# Reading a nanobody interface edit by edit

The target is the copper amine oxidase-like N-terminal domain-containing protein from Brevibacillus.

Target sequence: MSVTVDNKKLVQQVFAENDVTYVTLRELADILGVTIQWDDSTQTATLIQDNYNTLKIPVGGDRFVLNGQPIPVPAKAKLYNNTILVVPLRDVAEMLECHVFFAQNRGKKSIIVVPPAFEPQQP

Starting nanobody, numbered sequentially along the chain: QLQLVESGGGLVQAGGSMRLSCAASGTISNYGMGWHRQAPGKQRELVAKIDWGIRAYDDSVKGRFTISRDNTKNTVYLQMNSLKVEDTAVYYCAASYGASDEPDYWGQGTQVTVSS

This is the structural model for those sequences.
Amino acid sequence: MSVTVDNKKLVQQVFAENDVTYVTLRELADILGVTIQWDDSTQTATLIQDNYNTLKIPVGGDRFVLNGQPIPVPAKAKLYNNTILVVPLRDVAEMLECHVFFAQNRGKKSIIVVPPAFEPQQP
Amino acid sequence: QLQLVESGGGLVQAGGSMRLSCAASGTISNYGMGWHRQAPGKQRELVAKIDWGIRAYDDSVKGRFTISRDNTKNTVYLQMNSLKVEDTAVYYCAASYGASDEPDYWGQGTQVTVSS
Repeated sequence: MSVTVDNKKLVQQVFAENDVTYVTLRELADILGVTIQWDDSTQTATLIQDNYNTLKIPVGGDRFVLNGQPIPVPAKAKLYNNTILVVPLRDVAEMLECHVFFAQNRGKKSIIVVPPAFEPQQP
Repeated sequence: QLQLVESGGGLVQAGGSMRLSCAASGTISNYGMGWHRQAPGKQRELVAKIDWGIRAYDDSVKGRFTISRDNTKNTVYLQMNSLKVEDTAVYYCAASYGASDEPDYWGQGTQVTVSS
């Protein structure tokens, strides 16, 4: 059972580089409840957060596209072990209106993501 | 709980071809899928994996084996060409969710025997 308390989600760091935490896109999307679409020709993942946000993440690109607006990113999405898509956690989570914070208990460090509470869409 | 069932194994002569299939009990589109094999007396080893549209192969099978997936049928394939006696093993389908070196789900395995 994953630890889910007060809508807080634990995220596993794959690695950190230049103070940027990387996580798998698949795990992040699952804990945020967003849909992933993938385009092989552009090597771009699109995260669809219901009708609230759409975020495009090109592998190796220096910009993400949030709701149609390109935003420069200092850390790029990339492949880990040849096939695993990893993303800079804070940039992606915060673009999707999540809170990311760092917790430490008895020397053990944890990364916690709190998804936003969106109001239900009206028909 | 994803269940994986391999099929298509059997006996084949060296130089021949064989196609393995792995049927999943549920949606596989959000999993990394792979084939592993275990020869007698050896540890199970990765043969090929596919995630998104990205494929990776063990050096011993590059150019001879091709992994593919059909998400509409929740099925993963391994096309094996130019088979060698050294390819004799039990082949396992596997599904991976995270970045762990260990897959989250395994099939029962299917025997592939390559005769000289």

All structures and effects on binding described here come from computational predictions of the interface, not from measurements.

## CDR2 and the surface around target Thr83

Does the Lys49Asn variant retain, exceed or fall short of the binding of the starting design? Prediction: it far exceeds it and becomes the incumbent, the best design so far, on which further edits are made.

Binder Lys49 hydrogen-bonds to the backbone of target Asn81. The shorter asparagine bonds to the backbone of target Thr83 instead, still resting against that residue. Nearby, binder Asp51 gains contact with target Ile84 and a bond to the Leu85 backbone, suggesting that a compact side chain lets CDR2 seat more closely.

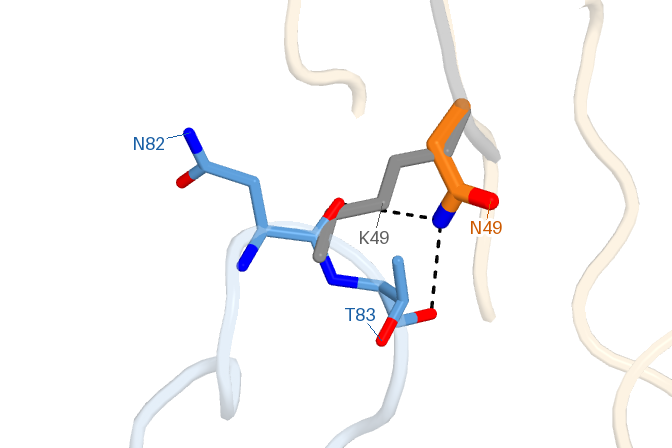
Lys49Asn beside target Asn82 and Thr83, with the old side chain gray, the new one orange and target residues blue. The close-ups each come from a single predicted structure, whose polar contacts are dashed; a bond that most other predictions lack is treated as absent in the text.

Is the Ile54Ser variant a stronger binder than the incumbent? Prediction: no, far weaker.

Binder Ile54 sits against a hydrophobic patch formed by target Trp38, Val59, Leu79 and Leu85. With serine, no reliable binding pose emerges, probably because a small polar group cannot cover this surface.

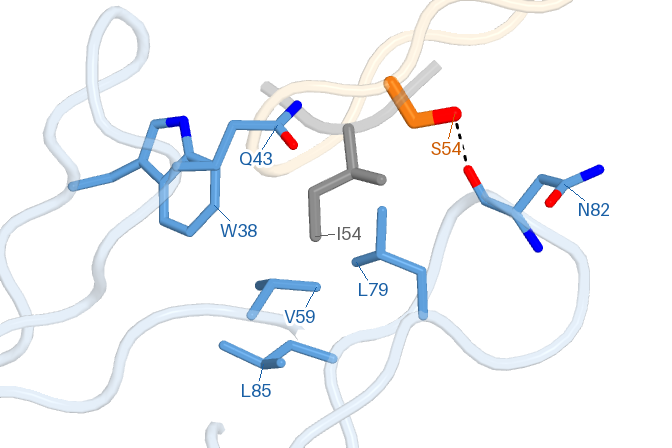
Ile54Ser among target Trp38, Val59, Leu79 and Leu85.

## CDR3 and its CDR2 neighbours

What is the binding consequence of Tyr97Lys? Prediction: essentially unaltered binding, so the incumbent stays.

In CDR3, Tyr97 leans on target Arg26, whereas lysine only grazes target Thr24, Asp30 and Ile84. The aromatic contact appears dispensable.

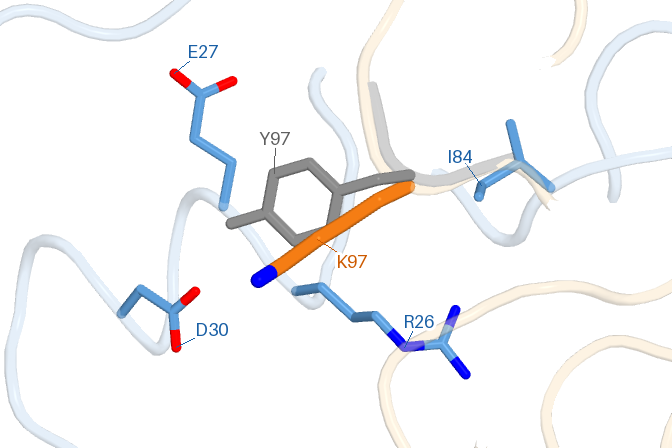
Tyr97Lys near target Arg26, Glu27, Asp30 and Ile84.

Does Ala99Lys improve, impair or maintain binding? Prediction: it likely maintains it, and alanine is kept.

Binder Ala99 lies against target Gln12 and Val14. Lysine reaches toward target Thr24 and Glu27 as well, but all its contacts are faint. Despite the opposite charges, it forms no salt bridge with Glu27.

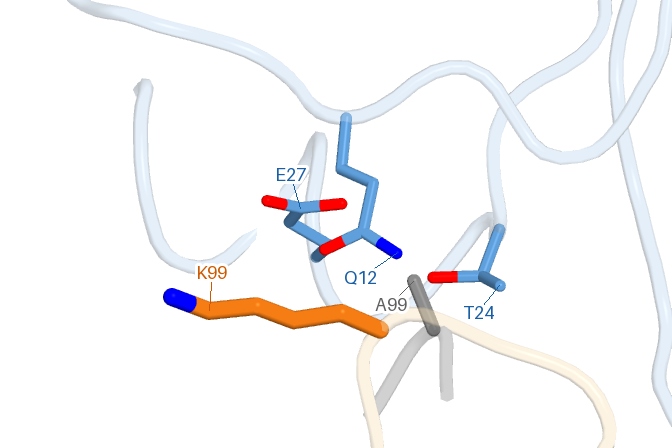
Ala99Lys near target Gln12, Thr24 and Glu27.

Does the variant combining Asn49Leu and Asp101His match, exceed or fall short of the incumbent? Prediction: it falls far short.

Binder Asn49 hydrogen-bonds to the target's Thr83 backbone, and binder Asp101 to target Tyr80. The variant cannot be placed on the target with confidence. Leucine's side chain cannot form hydrogen bonds, which is a plausible cause, but the histidine may also contribute.

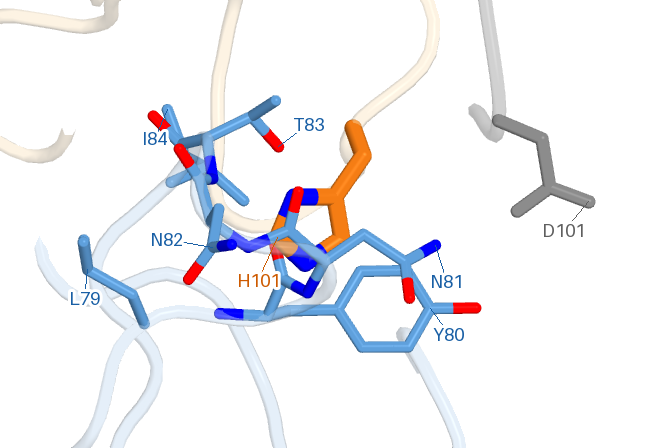
Asp101His near target Tyr80, Asn81 and Asn82.

Is the Ala99Tyr variant a stronger binder than the incumbent? Prediction: yes, stronger, and the edit is carried forward.

Tyrosine keeps alanine's contacts with target Gln12 and Val14, and both packs against and hydrogen-bonds to Glu27 on the target's helix. Elsewhere, binder Ser29 gains a backbone hydrogen bond with target Arg26, while binder Tyr97 loses its packing there. Since lysine brought no gain, the rigid ring and its hydroxyl probably matter more than length alone.

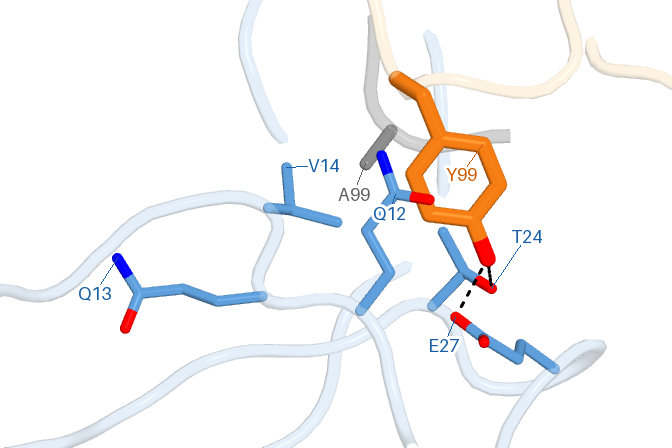
Ala99Tyr beside target Gln12, Val14 and Glu27.

What do Ala56Ser and Ser96Thr together mean for binding? Prediction: enhanced binding, and both join the incumbent.

In CDR2, Ala56 simply touches target Asn82, whereas serine's hydroxyl hydrogen-bonds to it. In CDR3, Ser96 skims target Ile84, whereas threonine, with its extra methyl group, settles against target Thr83. Either edit, or both, could supply the gain.

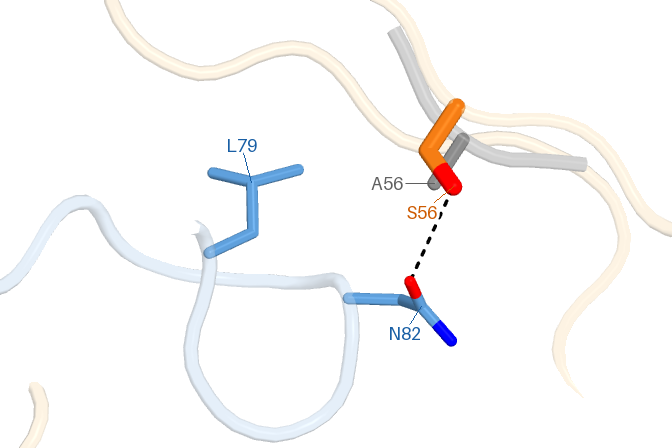
Ala56Ser beside target Leu79 and Asn82.

## Around target Trp38 and Arg26

Does Gly53Ala improve, impair or maintain binding? Prediction: it likely impairs it severely.

Binder Gly53 makes a backbone hydrogen bond with target Gln43. Alanine only brushes target Trp38, and the nanobody shifts, with its Leu46 and Asn49 losing contact with target Asn82. The loop may need glycine's small size or its unusual freedom of backbone angles.

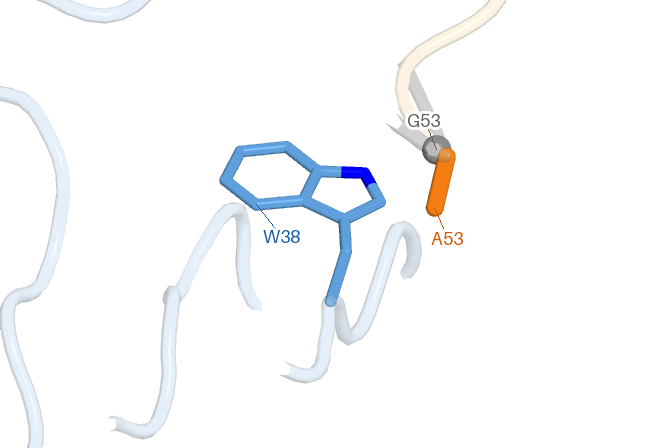
Gly53Ala beside target Trp38.

With Ser29Gln and Tyr97Gln, does binding match, exceed or fall short of the incumbent's? Prediction: it falls short.

In CDR1, Ser29's backbone bond with target Arg26 gives way to a glancing contact. Binder position 97 is marginal both before and after. The lost bond may explain the decline, though the edits are not tested separately.

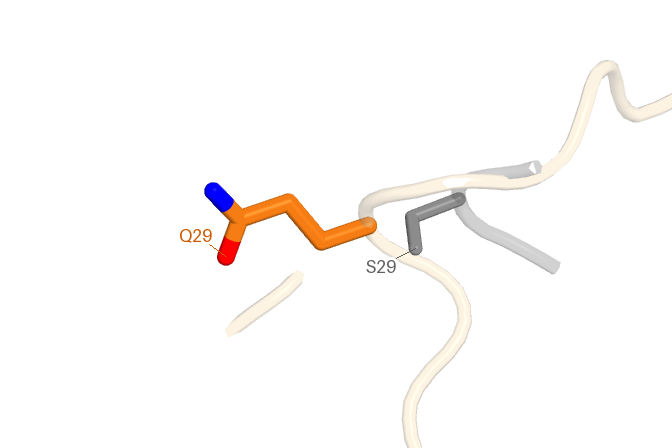
Ser29Gln, with no target residue close enough to be drawn.

Is the Trp52Asp variant a stronger binder than the incumbent? Prediction: no, much weaker.

Binder Trp52 spreads its ring across target Leu25, Arg26, Ile36, Trp38 and Leu85. Aspartate yields no dependable pose. Any attraction to the arginine seems unable to offset putting a small charged group on a largely nonpolar surface.

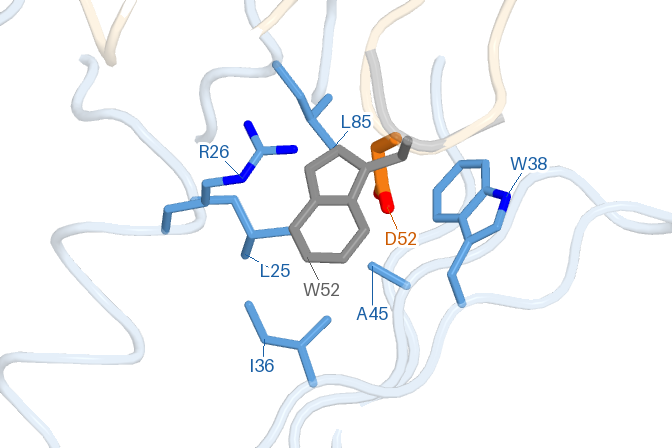
Trp52Asp among target Leu25, Arg26, Ile36, Trp38 and Leu85.

What is the binding consequence of pairing Asn30Asp with Trp52Val? Prediction: greatly reduced binding.

Valine keeps tryptophan's contacts with target Arg26, Trp38 and Leu85 but misses Leu25 and Ile36. Binder Asn30 hardly meets target Arg26; the new aspartate makes a backbone bond with it, but also brings a negative charge close to the target's own Asp30. Lost packing and charge repulsion could both contribute, as could the hydrogen bonds lost at binder Ser29, Asn49 and Gly53.

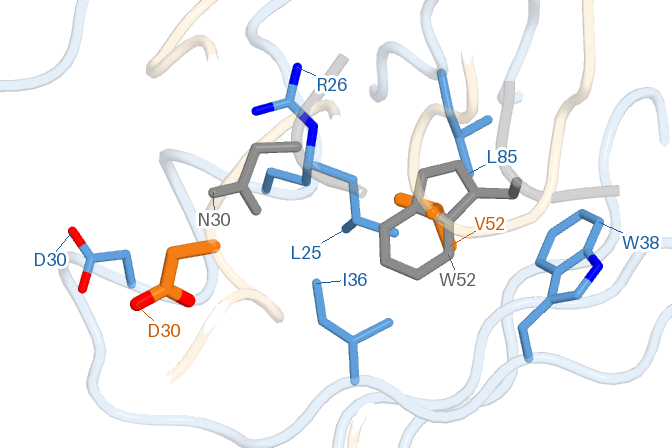
Trp52Val and Asn30Asp near target Arg26, Asp30, Ile36 and Trp38.

Do Ile54Asn and Ser56Ile together improve, impair or maintain binding? Prediction: they likely impair it heavily.

No convincing complex forms. The edits put a polar amide where binder Ile54 met the hydrophobic patch, and a hydrocarbon where binder Ser56 bonded to target Asn82. Each looks mismatched to its surroundings.

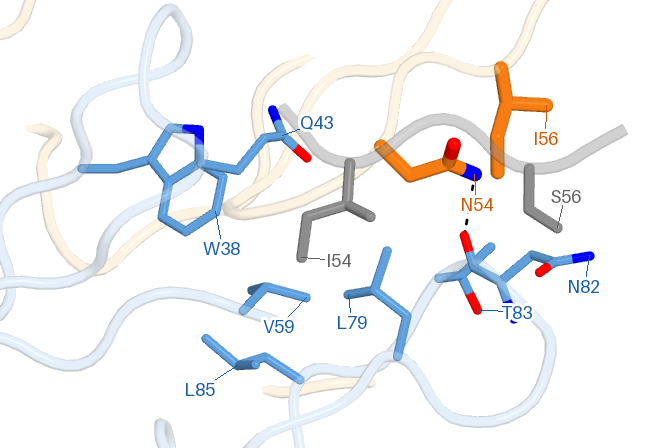
Ile54Asn and Ser56Ile near target Trp38, Val59, Leu79 and Asn82.

Does the variant with Tyr31Phe and Ile54Met retain, exceed or fall short of the incumbent's binding? Prediction: it falls short by a wide margin.

Either ring at binder position 31 scarcely reaches the target. Methionine keeps isoleucine's contacts with target Trp38, Val59 and Leu85 but loses Leu79. Binder Asn49 also lets go of target Asn82, although new hydrogen bonds appear elsewhere. Isoleucine's branched shape may matter, but these contacts do not fully explain so large a drop.

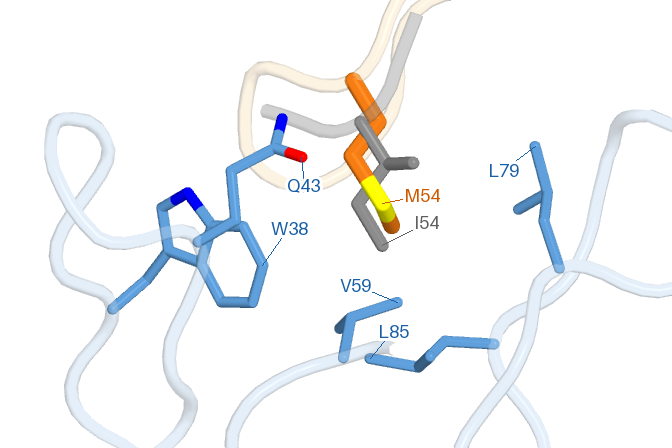
Ile54Met among target Trp38, Val59, Leu79 and Leu85.

## Along target Tyr80 to Leu85

Do Arg55His and Thr96Trp make a stronger binder than the incumbent? Prediction: no, a far weaker one.

Binder Arg55 only grazes target Asp40, and histidine finds no lasting partner. Tryptophan keeps threonine's contact with target Thr83 and adds Ile84, but the bonds from binder Tyr99 to target Glu27 and from binder Ser29 to target Arg26 disappear. The bulky ring may disturb neighbouring loops, though its effect is not isolated.

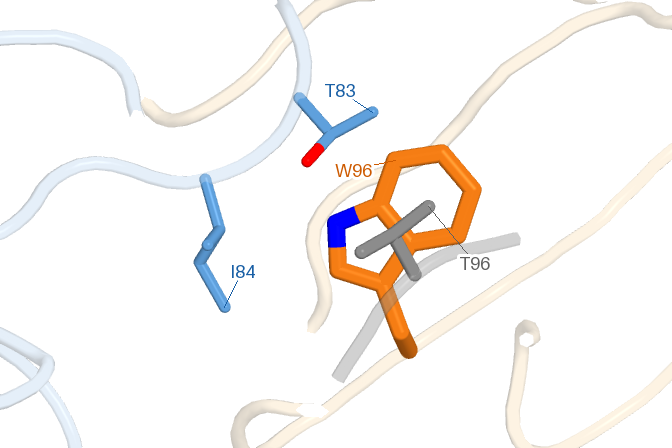
Thr96Trp beside target Thr83 and Ile84.

What happens to binding with Asp51Ser and Thr96Glu? Prediction: sharply reduced binding.

Binder Asp51 forms a salt bridge with target Arg26, touches Ile84 and bonds to the Leu85 backbone. Serine cannot supply that charge, while glutamate adds one where binder Thr96 rested on target Thr83. The pose becomes uncertain, and either edit could be responsible.

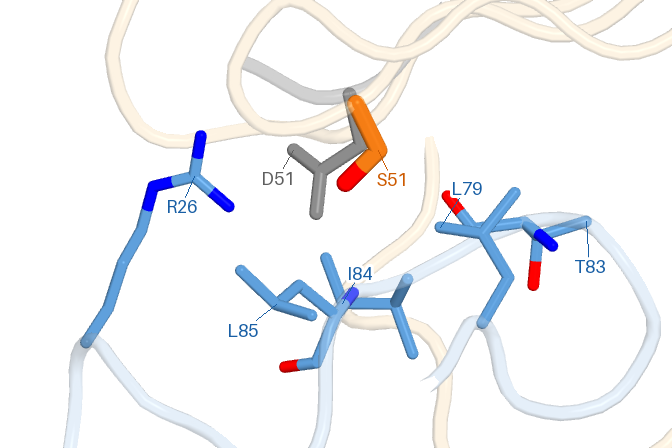
Asp51Ser near target Arg26, Ile84 and Leu85.

Do Ser29Asn and Asp101Ile improve, impair or maintain binding? Prediction: they likely impair it.

Binder Asp101 now only skims target Tyr80 and Asn81, and isoleucine adds packing against target Val14 and Tyr80. However, binder position 29 loses its bond with target Arg26, binder Gly53 its bond with target Gln43, and binder Thr96 its contact with target Thr83. These losses apparently outweigh the gains.

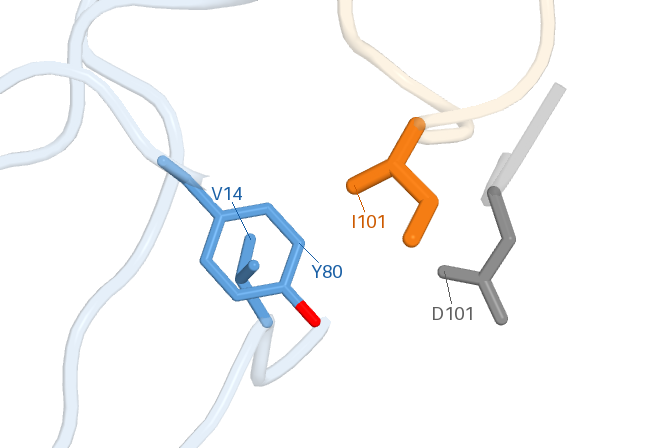
Asp101Ile beside target Val14 and Tyr80.

## The CDR2 turn beside target Gln43

Does the Gly53Ser variant match, exceed or fall short of the incumbent? Prediction: it falls far short.

Where glycine allowed a backbone bond with target Gln43, serine leaves no trustworthy pose. A small polar side chain seems no more welcome than alanine's methyl group.

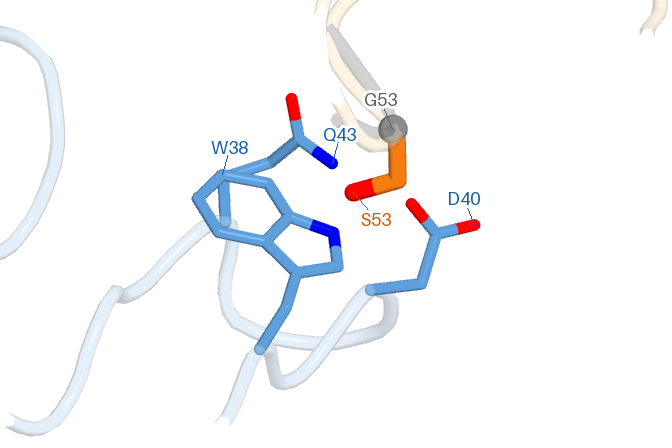
Gly53Ser near target Trp38, Asp40 and Gln43.

Is the Gly53Trp variant a stronger binder than the incumbent? Prediction: no, much weaker.

Tryptophan trades the bond with target Gln43 for packing against Leu25, Ile36 and Trp38. The nanobody shifts, however, and as with alanine, its Leu46 and Asn49 lose contacts with target Asn82. Added hydrophobic contact apparently cannot pay for the displacement.

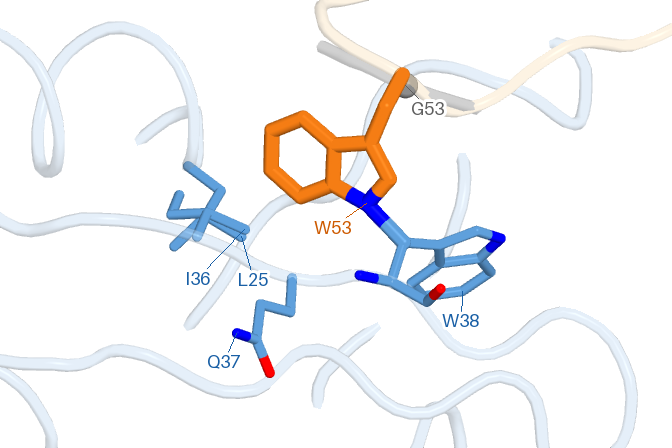
Gly53Trp beside target Leu25, Ile36 and Trp38.

## The whole interface

The best design carries Lys49Asn, Ala56Ser, Ser96Thr and Ala99Tyr. Its interface is modelled with confidence, and it is predicted to bind far better than the start.

Final sequence: QLQLVESGGGLVQAGGSMRLSCAASGTISNYGMGWHRQAPGKQRELVANIDWGIRSYDDSVKGRFTISRDNTKNTVYLQMNSLKVEDTAVYYCAATYGYSDEPDYWGQGTQVTVSS

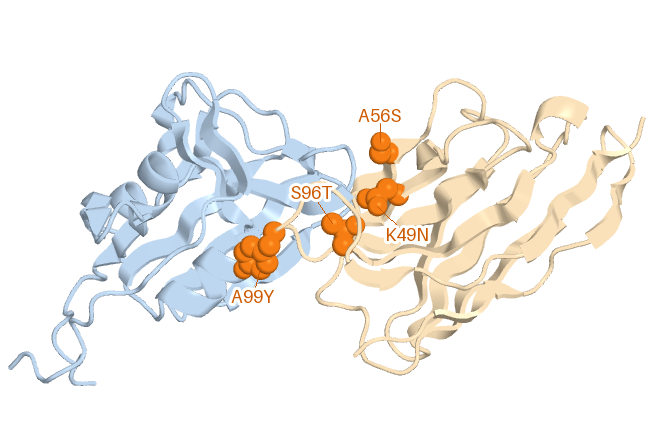
The final complex, with the target pale blue, the binder pale orange and side chains that differ from the start as orange spheres.

The predictions favor a binder anchored by CDR2. Its large aromatic Trp52 and branched Ile54 cover the hydrophobic surface around target Trp38 and Leu85, with Gly53 between them. Its acidic Asp51 pairs with target Arg26, and the short amide of its Asn49 bonds to the backbone of target Asn82 and Thr83.

Around that core, they favor binder Tyr99 reaching target Glu27, and the small hydroxyl-bearing binder residues Ser56 and Thr96, whose benefit is seen only as a pair. Binder Ser29 appears worth keeping, while position 97 accepts either tyrosine or lysine.

They argue against any side chain at binder position 53 and against small or polar replacements at 52 and 54. Less certainly, because the edits come in pairs, they discourage leucine at 49, methionine at 54, bulk or charge at 96, and an acid near target Asp30. New contacts are not expected to help when they unseat the existing ones.